Interviewer: The target is bacterial 5-carboxymethyl-2-hydroxymuconate isomerase: MPHCIIEHSDDLDDQQLINAVFEGTLASGLFEEHDIKTRSQAFIHYQSARSRQSFVHVSAKLLDGRTLQQRAKLSQAILAQLQQLHLSAVSLTVEVLEIETASYAKVVLG

The starting antibody Fv, with VH and VL each numbered sequentially, is: VH: QVQLVQSGAEVKKPGASVKVSCKASGYGFTSRVMHWVRQAPGQGLEWMGYIGPYSGRTKYNEKFKGKATMTSDTSASTAYMELSSLRSDDTAVYYCARRRLGILGFPYWGQGTTVTVSS VL: DIVMTQSPSTLSASVGDRVTITCKASQSIFTWLAWYQQKPGKAPKLLISDANTLLSGVPSRFSGSGSGTEFTLTISSLQPDDFATYFCQQNLVLPPTFGQGTKLEIK

Structure prediction before any mutation:
């Protein structure tokens, strides 16, 4: 079920980021491969600490019920894979957001 | 019960290829990635890569890119690993292995397939 | 690649001894460490996940500790069945590398 949404500066390769975040989410050991949904959005209009400092911010959304330790493992795994890209002069951040299970709806159409 | 049953031992000449199989049972084959690990005689364990049988996605240890090719046949619940251009230092036991949700490392292993490369 | 270094390479001990095997990572892996036992001719058996969590069916004499870069596997009172080779493995980044192994032999 996790939805991993990548927001980043437009100077970065979106497929490279998508691949890294997918791998980190899989490595967390919390999800099956086919349940992981990863997508990106590039921003051309932004300001950071140095005006145009590159950034990556990941919002990993998952159903509630996971422990703080499990959520921390998810953000650790995603950040570790992003660091493996060896990007320079970039801010990397990951947050884990809980979705209320009781109000979540899903269907997969063939 | 999860079971991973591998193909039998192989003896090959240098330059040949070999295809090792790993038949899975006791779980939905496409629900988990399948990992491959090798162990050369007197050496430790080396992770070779994985295949996601649902997507066909593969990830290889850089050391084995071009040497190993991982595939799967979902109708047979079987993962394959092919080694090409065999050399004597490819002599090893090759394992398939699988993770379980919430567990780090591999709680499930095949019995191993011994590949011997000799002239 | 994260290098995992085990010590000692070989350990001789007697039944009833307390033994400790160490594993050092070349960079922090938080608690992303697994321990395996392997006997000759057999596949590795996962003993401990996440540095200190015993798998079901693993005897309580086994324990794991550590975080960051240094980890230990302890057997509190060695039994005849425990003579084997032990491996650590980091699982934080690909490739998930193994230590070189520690062979535990009867003294």
């Amino acid at each position: 079920m996790p939805h991993c949404i990548i927001e980043h500066s437009d100077d970065l390769d979106d497929q490279q980021l998508i691949n890294a975040v997918f791998e980190g989410t899989l490595a967390s050991g919390l999800f099956e491969e086919h349940d992981i949904k990863t997508r990106s959005q590039a921003f051309i209009h932004y300001q950071s600490a140095r005006s145009r400092q590159s950034f990556v911010h990941v919002s990993a959304k998952l159903l509630d019920g996971r422990t703080l330790q499990q959520r921390a493992k998810l953000s650790q795994a995603i950040l570790a894979q992003l660091q493996q890209l060896h990007l320079s002069a970039v801010s990397l951040t990951v947050e884990v957001l809980e979705i209320e299970t009781a109000s979540y709806a899903k269907v997969v159409l063939g | 019960q999860v079971q991973l049953v591998q193909s039998g031992a192989e003896v090959k000449k240098p330059g040949a290829s070999v295809k090792v199989s790993c038949k899975a049972s006791g779980y939905g084959f496409t629900s988990r990635v399948m990992h491959w690990v090798r162990q050369a005689p007197g050496q430790g364990l080396e992770w070779m890569g994985y295949i996601g049988p649902y997507s066909g996605r593969t990830k290889y240890n850089e050391k084995f890119k071009g040497k190993a090719t991982m595939t799967s046949d979902t109708s047979a619940s079987t993962a394959y690993m092919e080694l090409s251009s065999l050399r004597s230092d490819d002599t090893a036991v090759y394992y398939c292995a699988r993770r379980r949700l919430g567990i780090l490392g591999f709680p499930y292993w095949g019995q191993g397939t011994t590949v011997t490369v000799s002239s | 690649d994260i290098v995992m270094t085990q010590s000692p390479s070989t350990l001789s001990a007697s039944v009833g001894d307390r033994v400790t095997i160490t594993c050092k990572a070349s960079q922090s892996i938080f608690t992303w460490l697994a321990w395996y036992q392997q006997k000759p001719g057999k596949a590795p058996k996962l003993l401990i996940s996440d540095a200190n969590t015993l798998l079901s069916g693993v005897p309580s004499r086994f324990s794991g500790s550590g975080s960051g870069t240094e980890f230990t596997l302890t057997i509190s009172s060695l039994q005849p069945d425990d003579f084997a080779t032990y491996f650590c493995q980091q699982n934080l980044v690909l490739p998930p590398t193994f230590g070189q192994g520690t062979k535990l032999e009867i003294k």

Designer: All structures and binding outcomes here are computed predictions, not measurements.

Interviewer: The first trial is VL Asp50Ile, in CDR-L2. What happens?

Designer: Predicted binding is far weaker, so the starting design remains the running best. Asp50 forms a salt bridge with target Lys73, which isoleucine cannot do. That loss probably explains why the variant has no reliable placement.

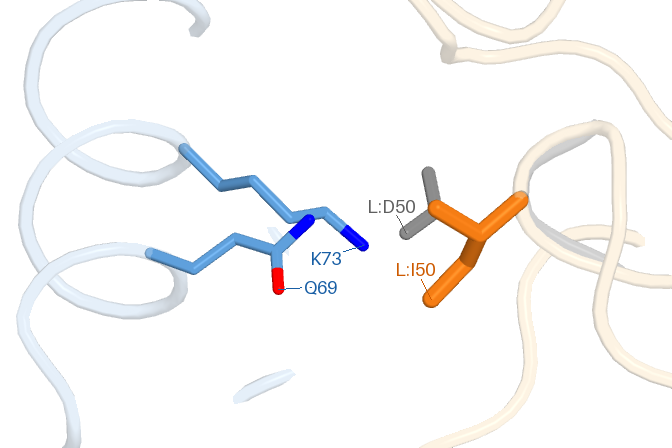
VL Asp50Ile overlaid on the earlier pose, with the old side chain gray, the new one orange, and target Gln69 and Lys73 blue. Dashes in these pictures mark polar contacts in a single prediction; only those that persist from model to model count as bonds in the text.

Interviewer: What about VH Leu104Asp in CDR-H3 with VL Trp32Ile in CDR-L1?

Designer: The pair is much less likely to bind, by the model, and is dropped. VL Trp32 lies against target Ala27, Ser28, Lys73 and Ala77 and hydrogen-bonds to Gln76, while VH Leu104 only grazes Lys73. Losing the broad ring may matter, but the new pose is uncertain and neither substitution is isolated.

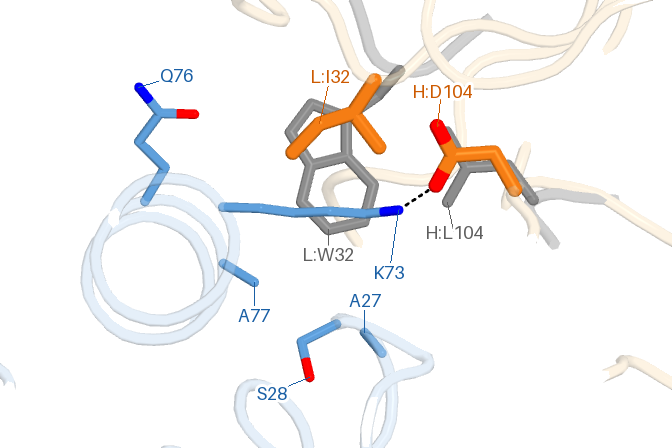
VL Trp32Ile and VH Leu104Asp with target Ala27, Ser28, Lys73, Gln76 and Ala77.

Interviewer: And VH Gly52Ser in CDR-H2 with VL Phe30Tyr in CDR-L1?

Designer: Predicted binding is stronger, making this the running best. Serine's hydroxyl hydrogen-bonds to target Glu33, which glycine hardly reaches. Tyrosine rests against target Gln76 as phenylalanine does. The new bond is a plausible contributor, though either substitution could be responsible.

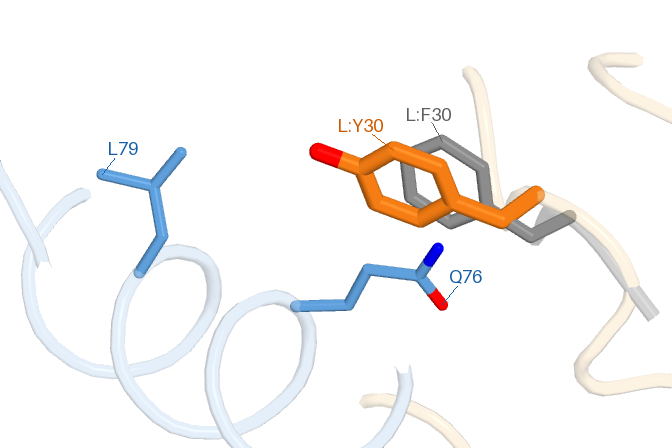
VL Phe30Tyr with target Gln76 and Leu79.

Interviewer: How does VL Leu92Ala, in CDR-L3, fare?

Designer: It greatly weakens predicted binding, so leucine stays. Leu92 sits against target Ala80, and the variant cannot be placed with confidence. Alanine is probably too short to preserve that nonpolar contact.

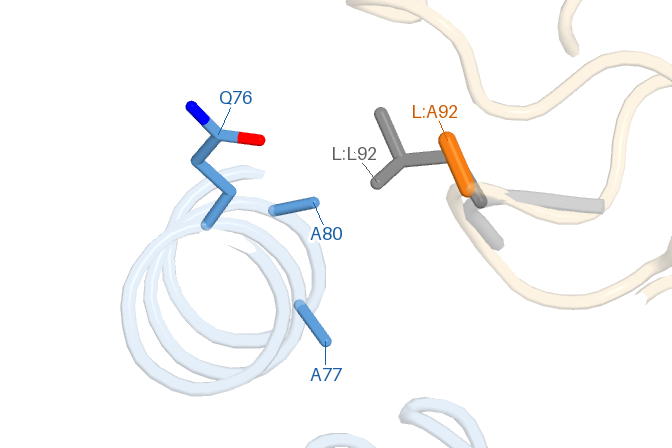
VL Leu92Ala with target Gln76, Ala77 and Ala80.

Interviewer: What does VL Trp32Phe do?

Designer: The model rates it more likely to bind, and it joins the running best. Phenylalanine keeps the packing against target Lys73 and Ala77 but gives up Ala27, Ser28 and the Gln76 hydrogen bond. Meanwhile, VL Asp50 gains packing against Lys73. Perhaps the smaller ring lets that charged pair fit together better.

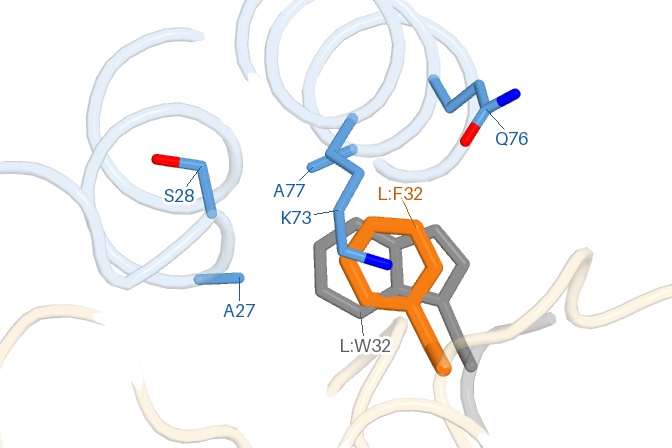
VL Trp32Phe with target Ala27, Ser28, Lys73, Gln76 and Ala77.

Interviewer: And VL Phe32Ala at the same position?

Designer: Predicted binding is much weaker, and phenylalanine is retained. Alanine makes no lasting target contact, suggesting that a methyl group cannot replace the ring against target Lys73 and Ala77.

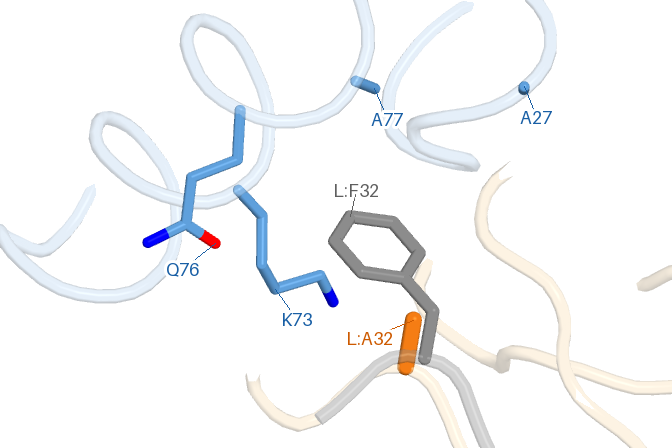
VL Phe32Ala with target Ala27, Lys73, Gln76 and Ala77.

Interviewer: What comes of VL Asn52Ser, in CDR-L2?

Designer: Predicted binding is about the same, so the running best stands. Neither side chain engages the target consistently, which fits the lack of effect.

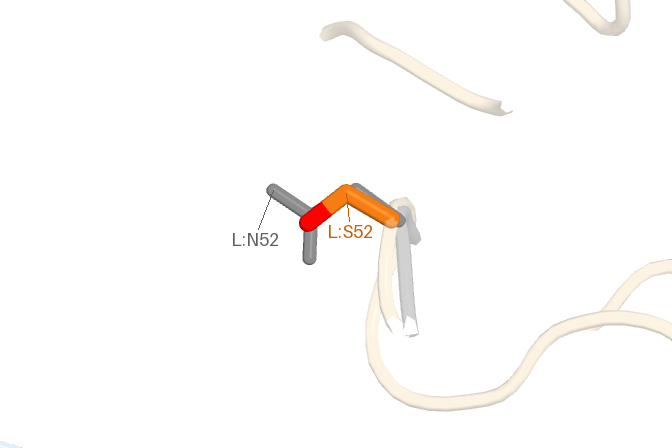
VL Asn52Ser, with no target residue close enough to draw.

Interviewer: How about VH Arg57Leu in CDR-H2 with VL Val93Met in CDR-L3?

Designer: This design is less likely to bind, by the model, and is set aside. Leucine loses arginine's packing against target Phe22, while methionine keeps valine's contact with target Ala80 but loses Gln84. Elsewhere, the VL Leu92 backbone gains a hydrogen bond to target Gln81, and VH Arg99 loses one to the target Ala27 backbone. Either substitution could carry the cost.

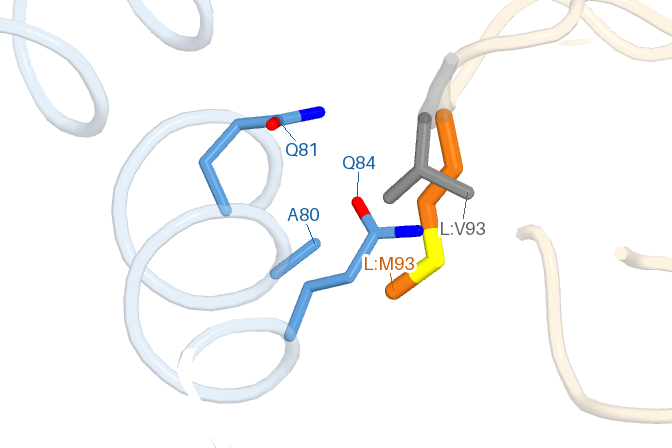
VL Val93Met with target Ala80, Gln81 and Gln84.

Interviewer: What happens with VL Leu92Gly?

Designer: Predicted binding weakens sharply, so it is discarded. In the running best, leucine covers target Ala77 and Ala80, whereas glycine yields no dependable pose. Together with the alanine result, this suggests that these small helix residues need a bulky nonpolar partner.

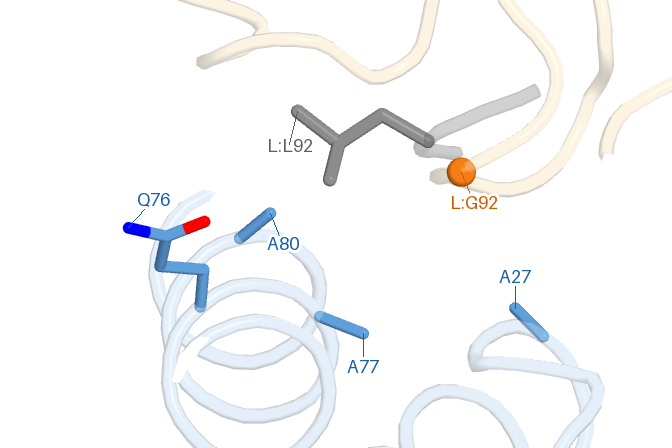
VL Leu92Gly with target Ala27, Gln76, Ala77 and Ala80.

Interviewer: And VL Leu94Glu, also in CDR-L3?

Designer: By the model, it is far less likely to bind, and leucine stays. The backbone hydrogen bond to target Gln84 survives, but leucine's packing against target Glu23 gives way to two neighbouring negative charges. Repulsion is a likely cause.

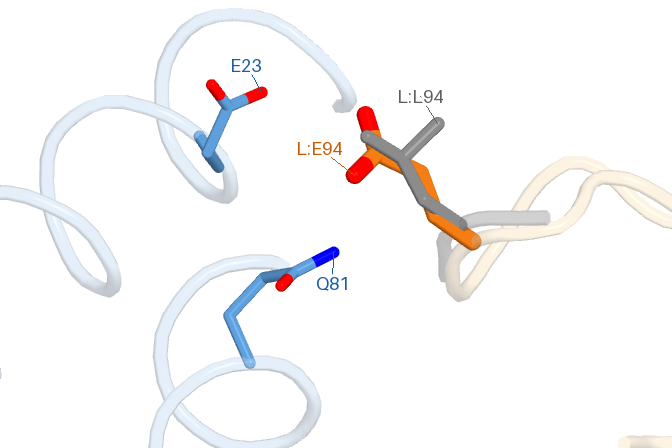
VL Leu94Glu with target Glu23 and Gln81.

Interviewer: What does VH Tyr54Arg do in CDR-H2?

Designer: It leaves predicted binding essentially unchanged and is not adopted. Arginine lies against target His34 as tyrosine does, although VH Ser55 loses its hydrogen bond to target Glu33. A long side chain can apparently stand in for the ring.

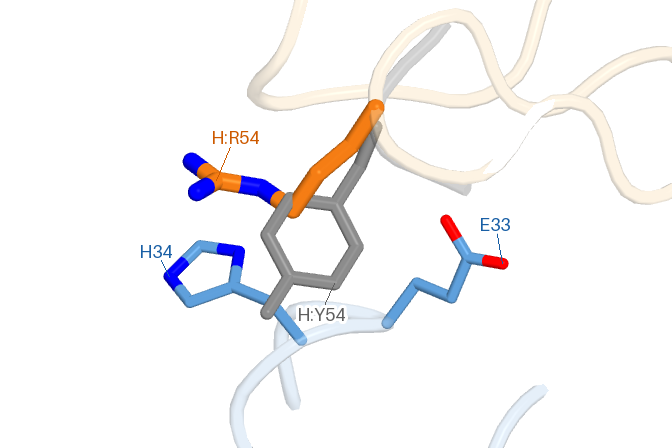
VH Tyr54Arg with target Glu33 and His34.

Interviewer: The next trial combines VH Leu104Trp, VL Phe32Arg and VL Asp50Gln. What is the result?

Designer: Predicted binding is far weaker, and none is kept. All three original residues press against target Lys73, with VL Asp50 supplying the salt bridge. The variant has no trustworthy pose. Removing the acid while adding positive charge and bulk near a lysine looks unfavorable, but the effects cannot be separated.

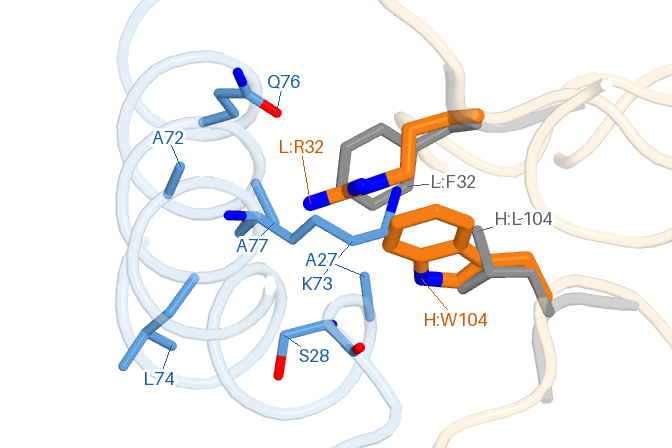
VL Phe32Arg and VH Leu104Trp overlaid on the earlier pose, with target residues including Lys73, Gln76 and Ala77.

Interviewer: What about VH Tyr50Lys in CDR-H2 with VL Thr31Ala in CDR-L1?

Designer: The model finds the pair less likely to bind, so the running best holds. Lysine trades tyrosine's hydrogen bond and packing with target Glu23 for a salt bridge, and alanine loses threonine's faint touch on target Lys73. Other contacts disappear too: VH Arg99's bond to target Ala27, and the packing of VL Asp50 and Leu94 against target Lys73 and Glu23, respectively. The new bridge apparently cannot offset those losses.

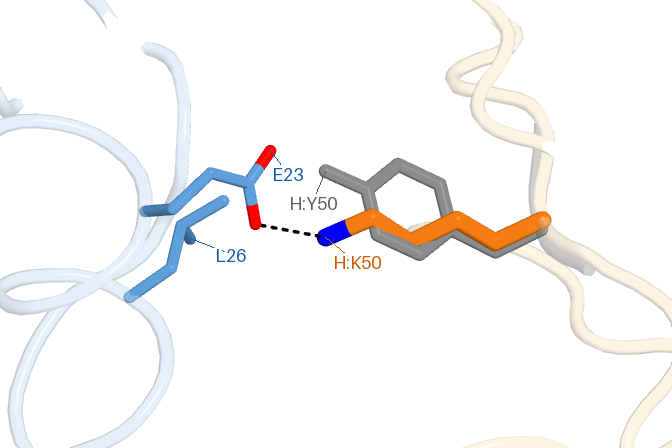
VH Tyr50Lys with target Glu23 and Leu26.

Interviewer: And VH Ser52Lys?

Designer: Predicted binding is much weaker, so serine remains. Serine hydrogen-bonds to target Glu33, whereas the lysine variant finds no convincing placement. Its charge suits glutamate, but it may be too long for a site that accepts glycine and serine.

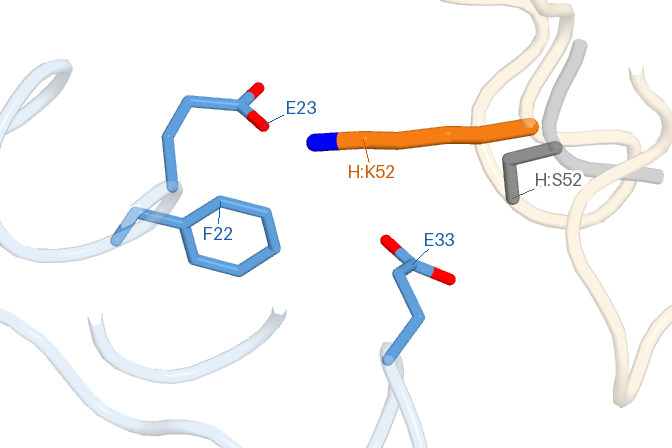
VH Ser52Lys with target Phe22, Glu23 and Glu33.

Interviewer: How do VH Ser31Asp in CDR-H1, VH Arg100Glu in CDR-H3 and VL Phe32Thr fare together?

Designer: The design is about as likely to bind, by the model, and the running best is unchanged. Aspartate puts a like charge near target Glu32, where serine brushes Glu32 and Glu33. Glutamate just reaches target Gly29, while arginine has no stable contact. Threonine only skims target Lys73, losing the ring's packing there and on Ala77. VH Arg32 and VL Asp50 also lose packing against target Glu32 and Lys73, respectively. Gains and losses may be cancelling.

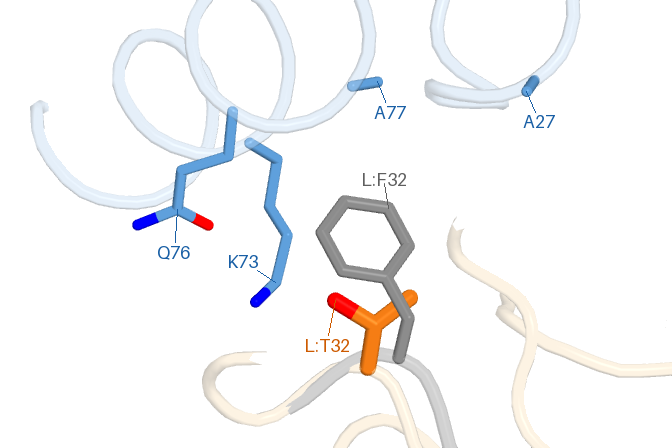
VL Phe32Thr with target Ala27, Lys73, Gln76 and Ala77.

Interviewer: What happens with VL Thr31Gln?

Designer: Predicted binding hardly changes, so threonine stays. A glancing contact with target Lys73 becomes one with Gln69, probably an even exchange.

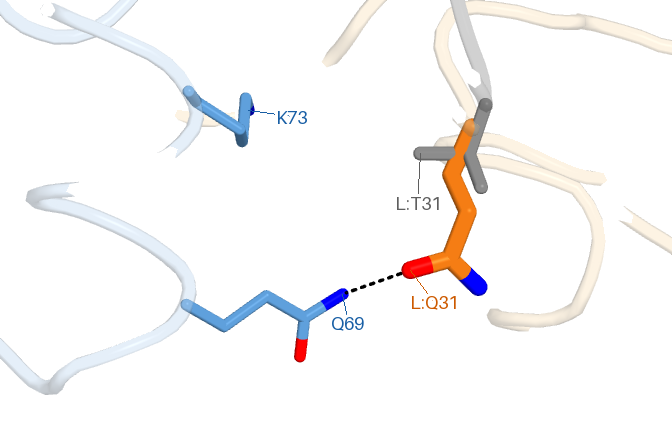
VL Thr31Gln with target Gln69 and Lys73.

Interviewer: And VH Arg100Glu alone?

Designer: It strengthens predicted binding and becomes the running best. The contacts do not explain why: the position gains only a light touch on target Gly29, and VH Arg32 loses packing against target Glu32. This gain may have masked a cost in the earlier combination.

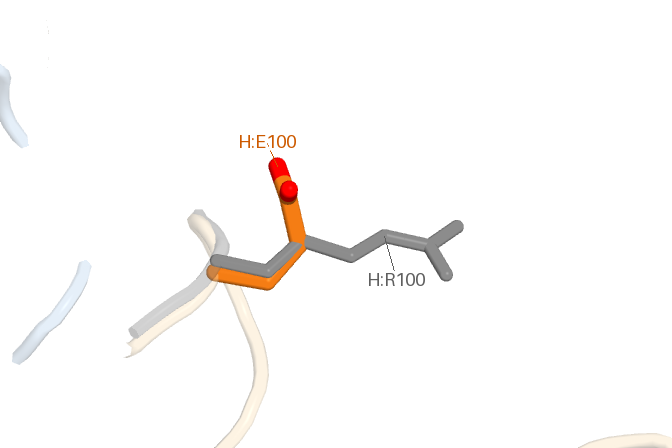
VH Arg100Glu, with no target residue close enough to draw.

Interviewer: What about VH Ser31Asp and VH Val33Leu in CDR-H1, with VL Asn91Val in CDR-L3?

Designer: This design is more likely to bind, by the model, and all three carry forward. At VH 33, leucine keeps valine's slight contact with target Glu33 and also brushes Leu26. VL 91 grazes target Ala27 before and after. VH Asp31 brings a like charge near target Glu32, and VL Asp50 loses a hydrogen bond to target Gln69. These contacts offer no clear explanation, and no single substitution can be credited.

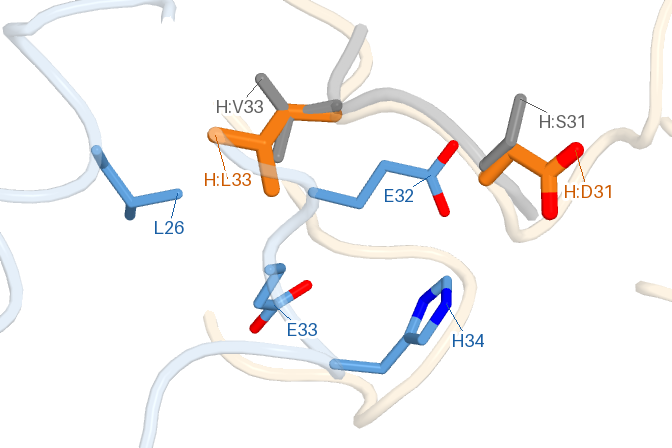
VH Ser31Asp and Val33Leu with target Leu26, Glu32, Glu33 and His34.

Interviewer: Which design is best overall?

Designer: That last one: VH: QVQLVQSGAEVKKPGASVKVSCKASGYGFTDRLMHWVRQAPGQGLEWMGYISPYSGRTKYNEKFKGKATMTSDTSASTAYMELSSLRSDDTAVYYCARRELGILGFPYWGQGTTVTVSS VL: DIVMTQSPSTLSASVGDRVTITCKASQSIYTFLAWYQQKPGKAPKLLISDANTLLSGVPSRFSGSGSGTEFTLTISSLQPDDFATYFCQQVLVLPPTFGQGTKLEIK

It carries VH Ser31Asp, Val33Leu, Gly52Ser and Arg100Glu, plus VL Phe30Tyr, Trp32Phe and Asn91Val. Its predicted binding is far stronger than the starting design's, and its interface is modelled with confidence.

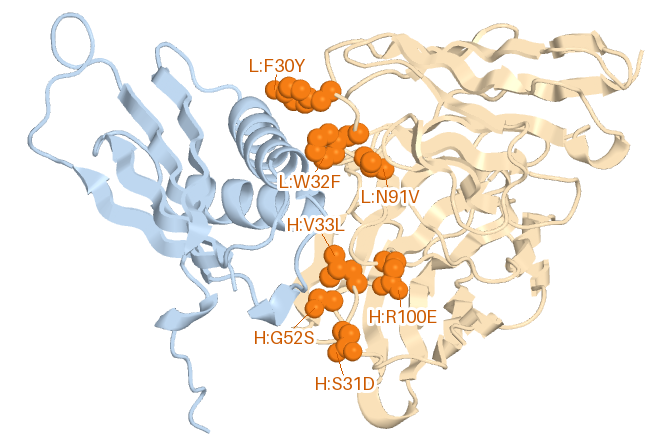
The final complex, with the target pale blue, the binder pale orange and the changed side chains as orange spheres.

Interviewer: So what does this target want from a binder?

Designer: Along the target helix from Lys73 to Gln84, the predictions favor an acid at VL 50 for Lys73, aromatic rings at VL 30 and 32 for Gln76 and Ala77, and nonpolar VL Leu92 and Val93 over Ala80. At VL 32, phenylalanine is preferred to tryptophan.

Around target Phe22 and Glu23, they favor packing from VL Leu94, a hydrogen bond from VH Tyr50, and the long, positive side chain of VH Arg57. Target Glu32 pairs with VH Arg32, Glu33 takes the small hydroxyl side chains of VH Ser52 and Ser55, and His34 accepts tyrosine or arginine at VH 54. In CDR-H3, VH Leu101 covers target Phe31, VH Gly102 bonds backbone to backbone with target Gly29, and glutamate is favored at VH 100 for unclear reasons.

The predictions disfavor removing the acid beside target Lys73, shrinking VL 92, cutting VL 32 to alanine, placing an acid at VL 94, or putting lysine at VH 52.